A minibinder against a Devosia DUF306 domain

The site on this DUF306 domain-containing protein from an unclassified Devosia posed a problem of shape and polarity. Its helical stretch was rich in alanine, which offers little side chain to grip, while the surrounding loops mixed charged and polar groups with an aromatic ring. A binder had to cover the low, nonpolar middle while accommodating that varied rim. All structures and binding effects described here were computed, not measured.

Target sequence: MSLRSLPLVCLLAIATASPAFAGGSLLYGNWALEELRDGVVTPGVRTTLQVEPDGRASGSGGCNSFGGGVTINDNALQFTDIAWTEMACEPATMAQEASFFAVLAATVKFHAEPGVLVLIDSAGSKLATLRAL

Starting binder, 65 residues: NERRRRKREIIDLFFAIMSYFRENGDKDKEIVIEGLEIFKELAEKENDANLLMLYRYMYKFLEAQ

Predicted starting complex, target first:
Amino acid sequence: MSLRSLPLVCLLAIATASPAFAGGSLLYGNWALEELRDGVVTPGVRTTLQVEPDGRASGSGGCNSFGGGVTINDNALQFTDIAWTEMACEPATMAQEASFFAVLAATVKFHAEPGVLVLIDSAGSKLATLRAL
Amino acid sequence: NERRRRKREIIDLFFAIMSYFRENGDKDKEIVIEGLEIFKELAEKENDANLLMLYRYMYKFLEAQ
């Protein structure tokens, strides 16, 4: 009688996890705008971005909500079909919101680290820095 | 590519207009509107719907003020 075959069955069960699906992009998550390239983020104005693994993007520009899609390939990133509500708020809020919507339109690449997302233009320059929520 | 370069330059103009608007608010909205009309003309030449949406968004807000 040989008991040597029992250990082999346990080893096969461990190899089924897919790190690619579980690992997801650092891009996916909820982000708050921390810095714009043109310098000023208005205190008390909350600009946010949510990026979902299914290719949806949404959030708030500060006054208005927005939603649409995103395409992702390695570090390439393009926001698509972004639309927003059209409420009016204070001038400084509207300026920040409009600048962020322009960031979405200008983004072609990103850099992500744990807790930090940087959106990047076609010249390789930083458009915005966002912090994880 | 040349279209992506032109789009980047048009967006840089929009950032400059928003920086001016943020600093000056309602003091001199005529200058902001003049800048937005230049931005609109450039966006129309590129036939870029996202840039034209930015124009409409800001113009509608400024018109209501």

The binder faced the target with its first and third helices. Each trial made one or two replacements in the reference, meaning the best design up to that point, and was compared with it.

Bearing the R4D replacement, the binder was predicted to bind more strongly. Arg4, early in the first helix, had only grazed the target's Ser122, whereas aspartate rested against it. A short polar side chain may have suited this loop better than a long, flexible cation. R4D entered the reference.

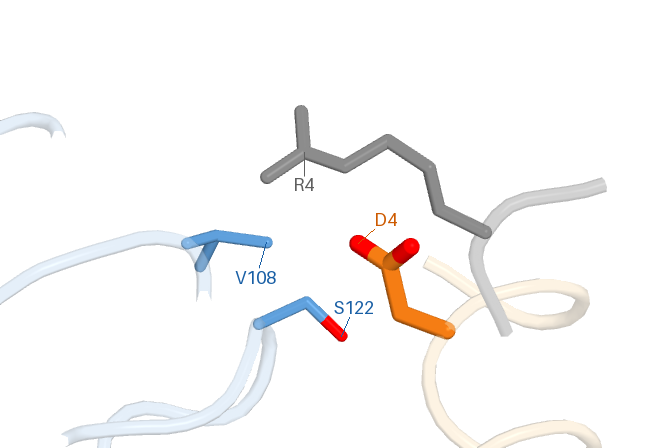
R4D near target Val108 and Ser122, with the old side chain gray, the new one orange and target residues blue. In every panel, a dashed line is a polar contact in that particular model; the description keeps to bonds found in a majority of the models.

Computed binding for A16H was essentially unaltered. Neither alanine nor histidine at this first-helix position kept steady contact with the target, so the imidazole presumably had no partner to exploit. The reference kept Ala16.

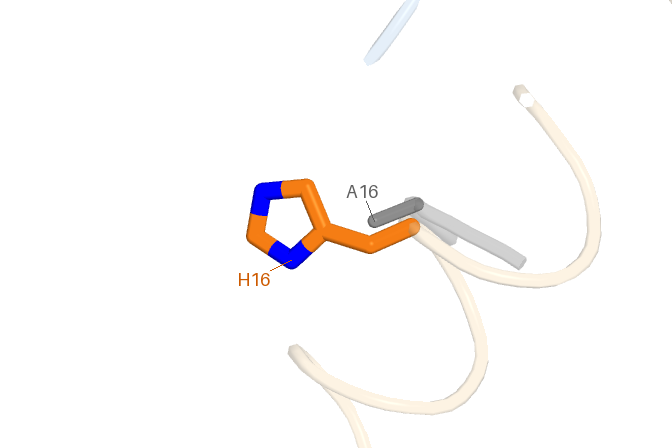
A16H, with no target residue close enough to draw.

The modeled complex suggested that F14L greatly loosened binding. In the first helix, Phe14 had covered the target's Ala98 and Ala102, but leucine only brushed Ala102. Because alanines project so little, a broad ring was probably needed to reach across them. Phe14 stayed.

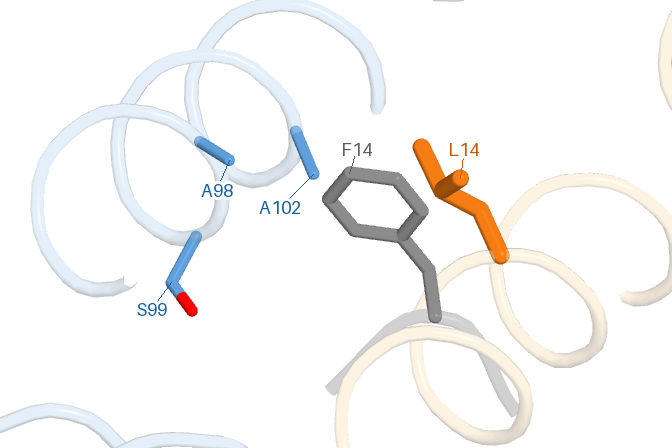
F14L beside target Ala98, Ser99 and Ala102.

With A16Y, the binder was expected to bind about as strongly as the reference. Tyrosine, like histidine before it, found no lasting target contact, consistent with position 16 lying outside the interface. It was not adopted.

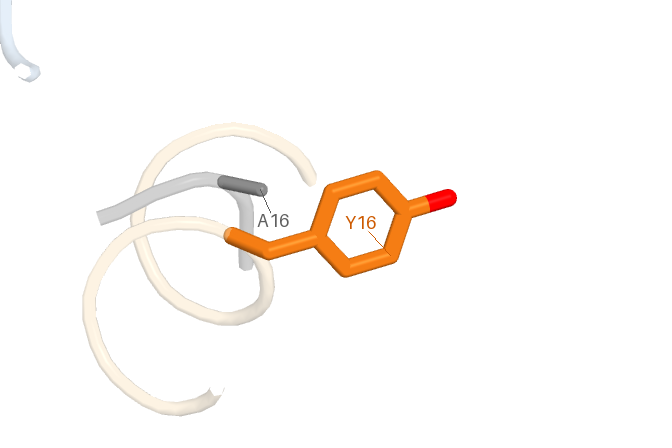
A16Y, with no target residue within drawing range.

The calculation for L54Y gave much weaker binding. Leu54, in the third helix, had sat against the target's Phe101 and Ala102. Tyrosine kept both, reached Trp84 and Ala105, and hydrogen-bonded to the Phe101 backbone. However, binder residues Asp4, Met18 and Arg22 each lost contact elsewhere, so the larger ring may have kept the first helix from seating properly. Leucine was retained.

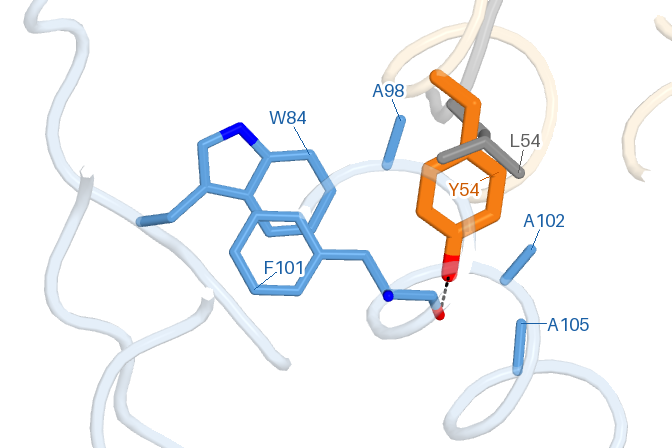
L54Y among target Trp84, Ala98, Phe101, Ala102 and Ala105.

Modeling indicated that F21L made little difference to binding. Phe21 had touched the target's Pro91 and Ala95, and leucine held no steady contact. That first-helix contact may have been dispensable, or offset by new hydrogen bonds from the binder's Asp4 and Arg8 to target Ser122. The reference was unchanged.

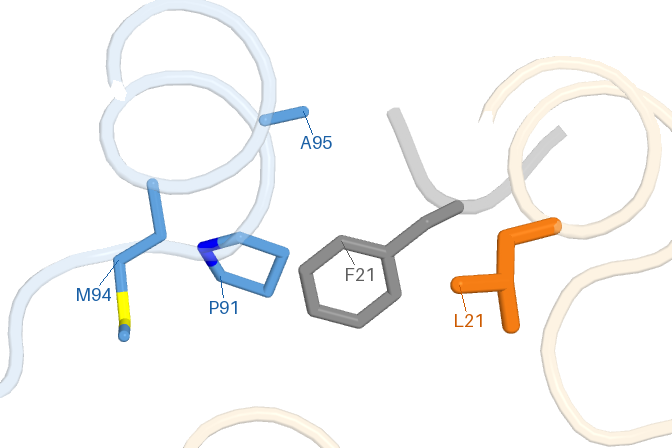
F21L near target Pro91, Met94 and Ala95.

Carrying R8F and R22Y together, the binder was predicted to bind far less strongly. Phe8 met the target's Asp121, which arginine had only skimmed. Tyr22 lay against target Ala95, giving up arginine's contacts with Val40 and Ala92 and its hydrogen bond to Thr42. The binder shifted, and its Asp12 lost a salt bridge to target Arg37. Neither replacement could be blamed individually, and both were dropped.

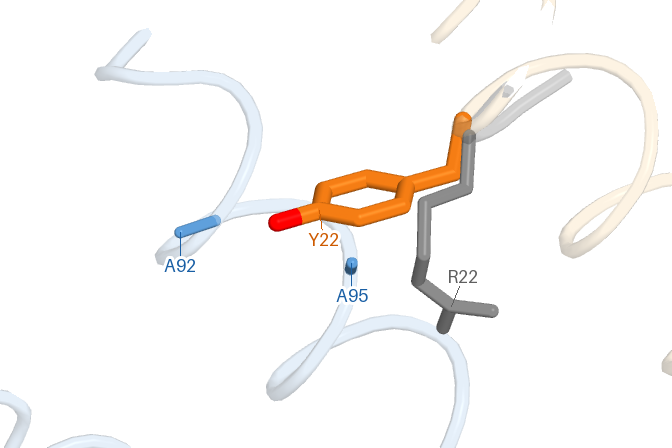
R22Y near target Ala92 and Ala95, with the old binder laid onto the new pose.

Computed for I11L with M53F, binding was much weaker. Ile11, in the first helix, had rested on the target's Ala106, while leucine made only glancing contact there. In the third helix, Phe53 kept methionine's contact with target Trp84 and added Phe101, but the binder's Tyr57 lost Trp84. Looser packing at 11 or crowding at 53 could have been responsible. The pair was discarded.

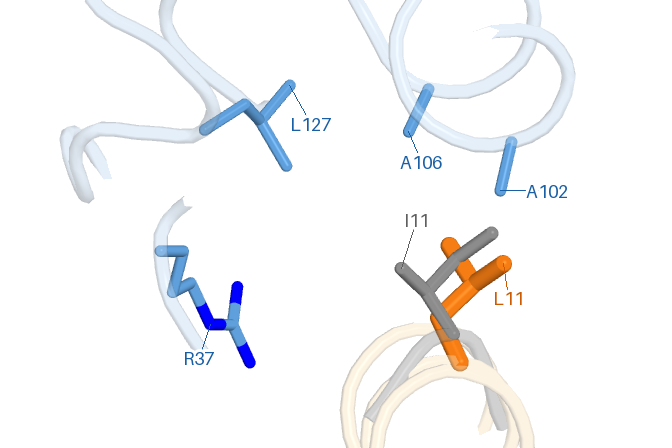
I11L near target Arg37, Ala102, Ala106 and Leu127.

The model suggested that R8E left binding about the same. Where arginine had lightly touched the target's loop, glutamate hydrogen-bonded to the side chain and backbone of Ser122. It also brought a negative charge close to target Asp121, and that repulsion may have cancelled the benefit. Arg8 remained.

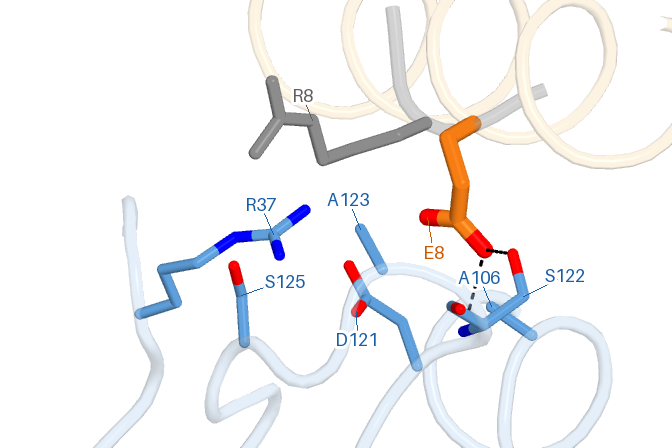
R8E near target Arg37, Asp121, Ser122 and Ala123.

Bearing L54A and Y57L, the binder was expected to bind far more weakly. Ala54 kept the target's Ala102 but lost Phe101. Tyr57 had spanned target Trp84, Met94, Glu97, Ala98 and Phe101 and hydrogen-bonded to Glu97, whereas leucine merely grazed Phe101 and Ala105. The binder changed position, probably because the two replacements together removed much of the third helix's footing. Neither was kept.

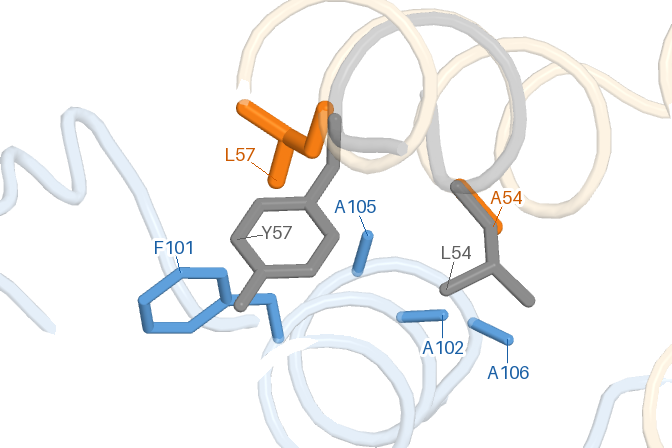
Y57L and L54A near target Phe101, Ala102 and Ala105, with the old binder laid onto the new pose.

For M58A with K60M, computed binding was roughly unchanged. Shortening Met58 removed its contact with the target's Ala98. Met60 lay against target Trp84 and Glu86 but could not form lysine's salt bridge to Glu86. Either these third-helix interactions mattered little or the new nonpolar contact compensated. The reference stood.

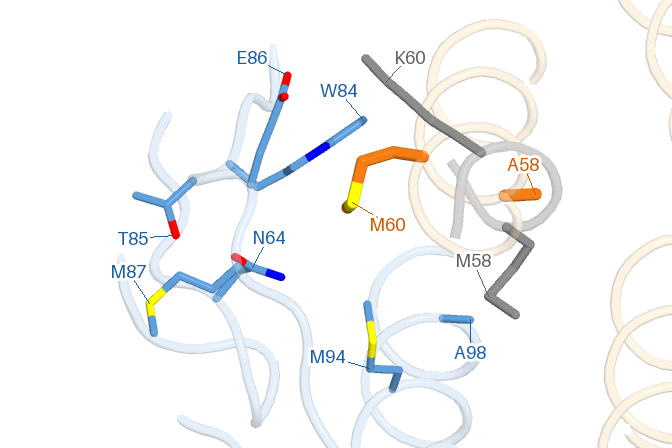
K60M and M58A near target Trp84, Glu86, Met94 and Ala98.

The modeled complex indicated that D4Y loosened binding. Tyrosine touched the target's Ser122 just as aspartate had, so the contacts did not explain the difference. Together with the arginine result, this suggested a preference for a small or acidic residue. Asp4 was kept.

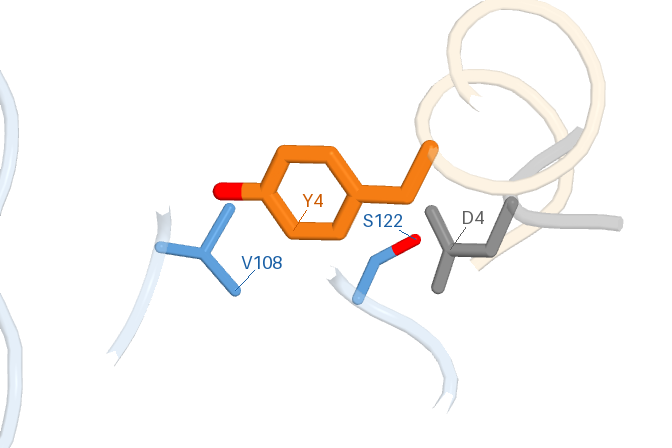
D4Y near target Val108 and Ser122.

With M53I and F61M, the binder was predicted to bind much less strongly. Ile53 preserved methionine's contact with the target's Trp84. Phe61, late in the third helix, had touched target Ala88 and Met94, but methionine reached only Met94. This trial alone could not apportion the loss, and both replacements were set aside.

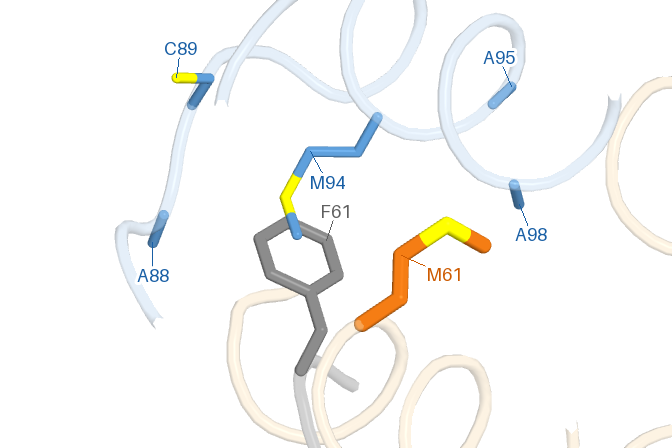
F61M, in the double variant, near target Ala88, Cys89 and Met94.

Computed for F61M alone, binding was weaker. Methionine again held the target's Met94 and missed Ala88, suggesting that a flat ring bridged loop and helix better than a flexible chain. The loss was smaller than for the pair, implying that M53I had added a cost of its own. Phe61 stayed.

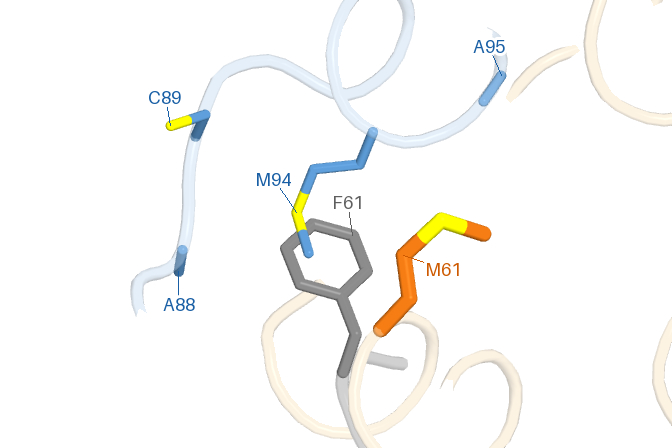
F61M alone near target Ala88, Cys89, Met94 and Ala95.

Modeling suggested that F61Y tightened binding. Tyrosine retained the ring's contacts with the target's Ala88 and Met94 and added a hydrogen bond to the Cys89 backbone. The hydroxyl probably supplied the gain, satisfying a polar group in the loop without sacrificing nonpolar contact. F61Y joined R4D in the reference.

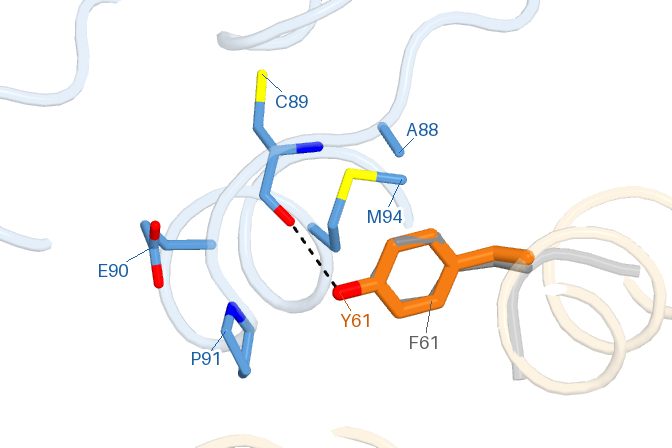
F61Y near target Ala88, Cys89, Pro91 and Met94.

Bearing F21Y, the binder was expected to bind with much the same strength. Tyrosine kept phenylalanine's contact with the target's Pro91, lost Ala95 and formed no hydrogen bond. As with leucine, position 21 appeared tolerant. The replacement was not carried forward.

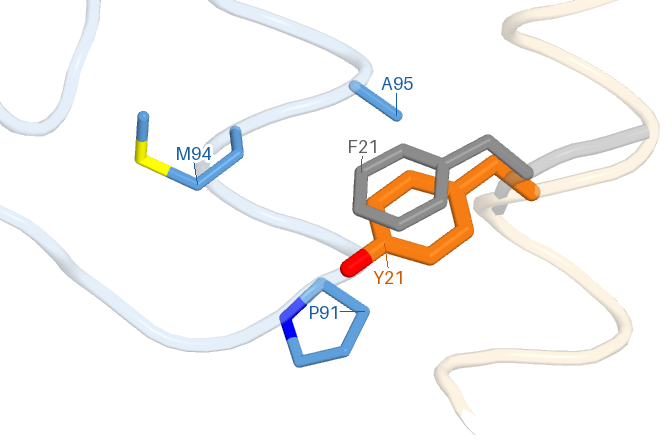
F21Y beside target Pro91, Met94 and Ala95.

The calculation for I11Y with R22A gave tighter binding. Tyr11 extended across the target's Ala102, Ala105 and Ala106, where isoleucine had reached only Ala106. Ala22 gave up arginine's hydrogen bond to the target's Val40 backbone and only skirted Pro91, Ala92 and Ala95. Wider coverage of the alanines was a plausible explanation, but neither replacement was tested alone. Both entered the reference.

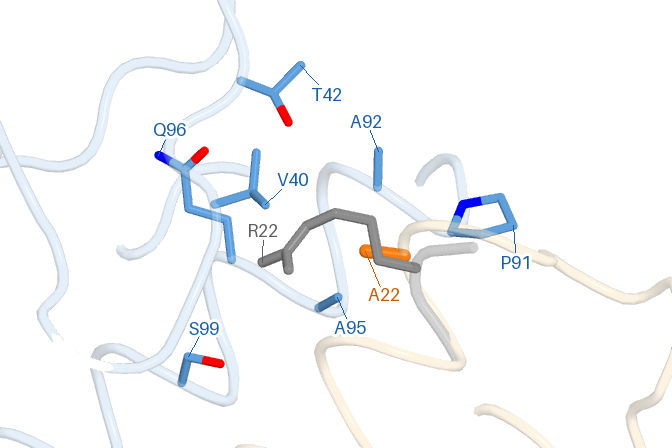
R22A near target Val40, Pro91, Ala92 and Ala95.

Modeling suggested that Y11F with Y57E greatly loosened binding, and it yielded no reliable placement of the binder, so the new contacts were unknown. Position 11 lost only a hydroxyl. Position 57 exchanged a widely engaged ring for a carboxylate that might repel the target's Glu97, making it the likelier, though unproven, cause. Both tyrosines were retained.

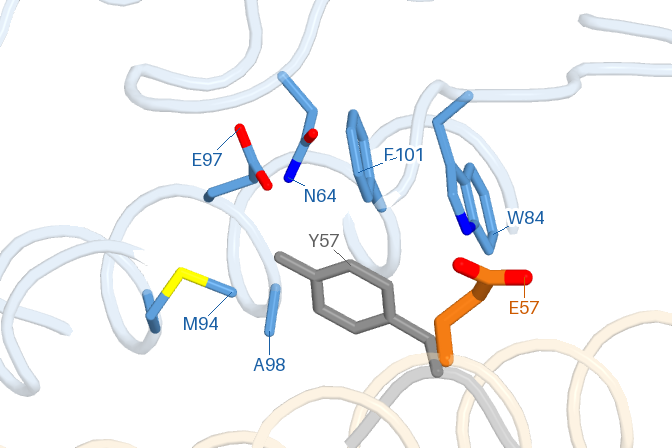
Y57E near target Trp84, Glu97 and Phe101, with the variant laid onto the earlier design's pose.

With M18Y, the binder was predicted to bind far less strongly. Met18, in the first helix, had lain against the target's Ala95 and Ala98. Tyrosine kept these, added Met94 and hydrogen-bonded to the Met94 and Ala95 backbone. Yet the binder shifted, separating its Tyr11 from target Ala102 and its Asp12 from target Arg37. The ring was probably too bulky for the original arrangement. Met18 stayed.

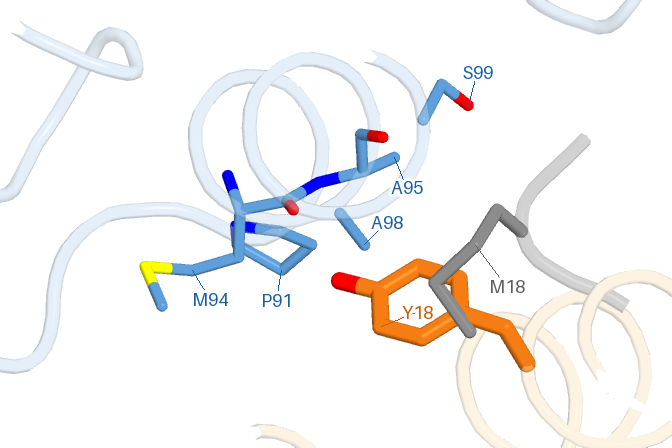
M18Y near target Met94, Ala95 and Ala98.

The best design overall carried R4D, I11Y, R22A and F61Y. It had a confidently modeled interface and was predicted to bind much more strongly than the starting binder.

Final binder: NERDRRKREIYDLFFAIMSYFAENGDKDKEIVIEGLEIFKELAEKENDANLLMLYRYMYKYLEAQ

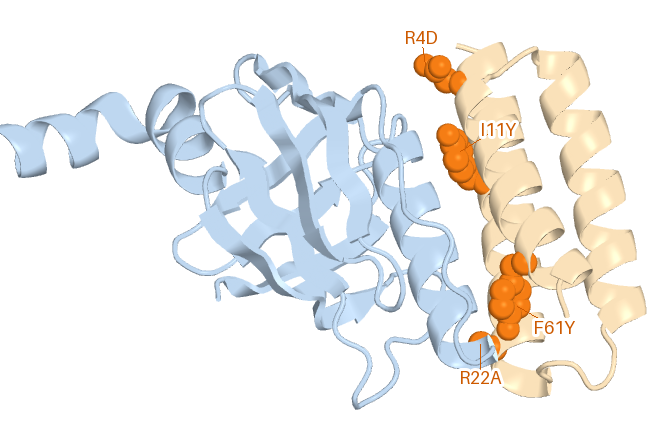
The final complex, with the target pale blue, the binder pale orange and side chains that differ from the start as orange spheres.

The predictions favored broad aromatic side chains over the target's alanines: binder Phe14 across Ala98 and Ala102, and Tyr11, supported only in combination with Ala22, across Ala102, Ala105 and Ala106. On the third helix they favored Tyr61, reaching the target's Cys89 backbone, and keeping Tyr57 between target Trp84 and Glu97, although position 57 was only changed in pairs. Medium nonpolar side chains suited binder positions 18 and 54, and apparently 53, while aspartate was the best residue tried at 4. The binder's Phe15 and the salt bridge from its Asp12 to target Arg37 also featured in the final interface, but were never tested directly.

Binder positions 16 and 21 tolerated change, as did glutamate at 8 and the paired replacements at 58 and 60. The predictions disfavored giving up the rings at 14 and 61, shrinking 54 and 57 together, and placing tyrosine at 18 or 54, where extra local hydrogen bonds came with lost contacts elsewhere.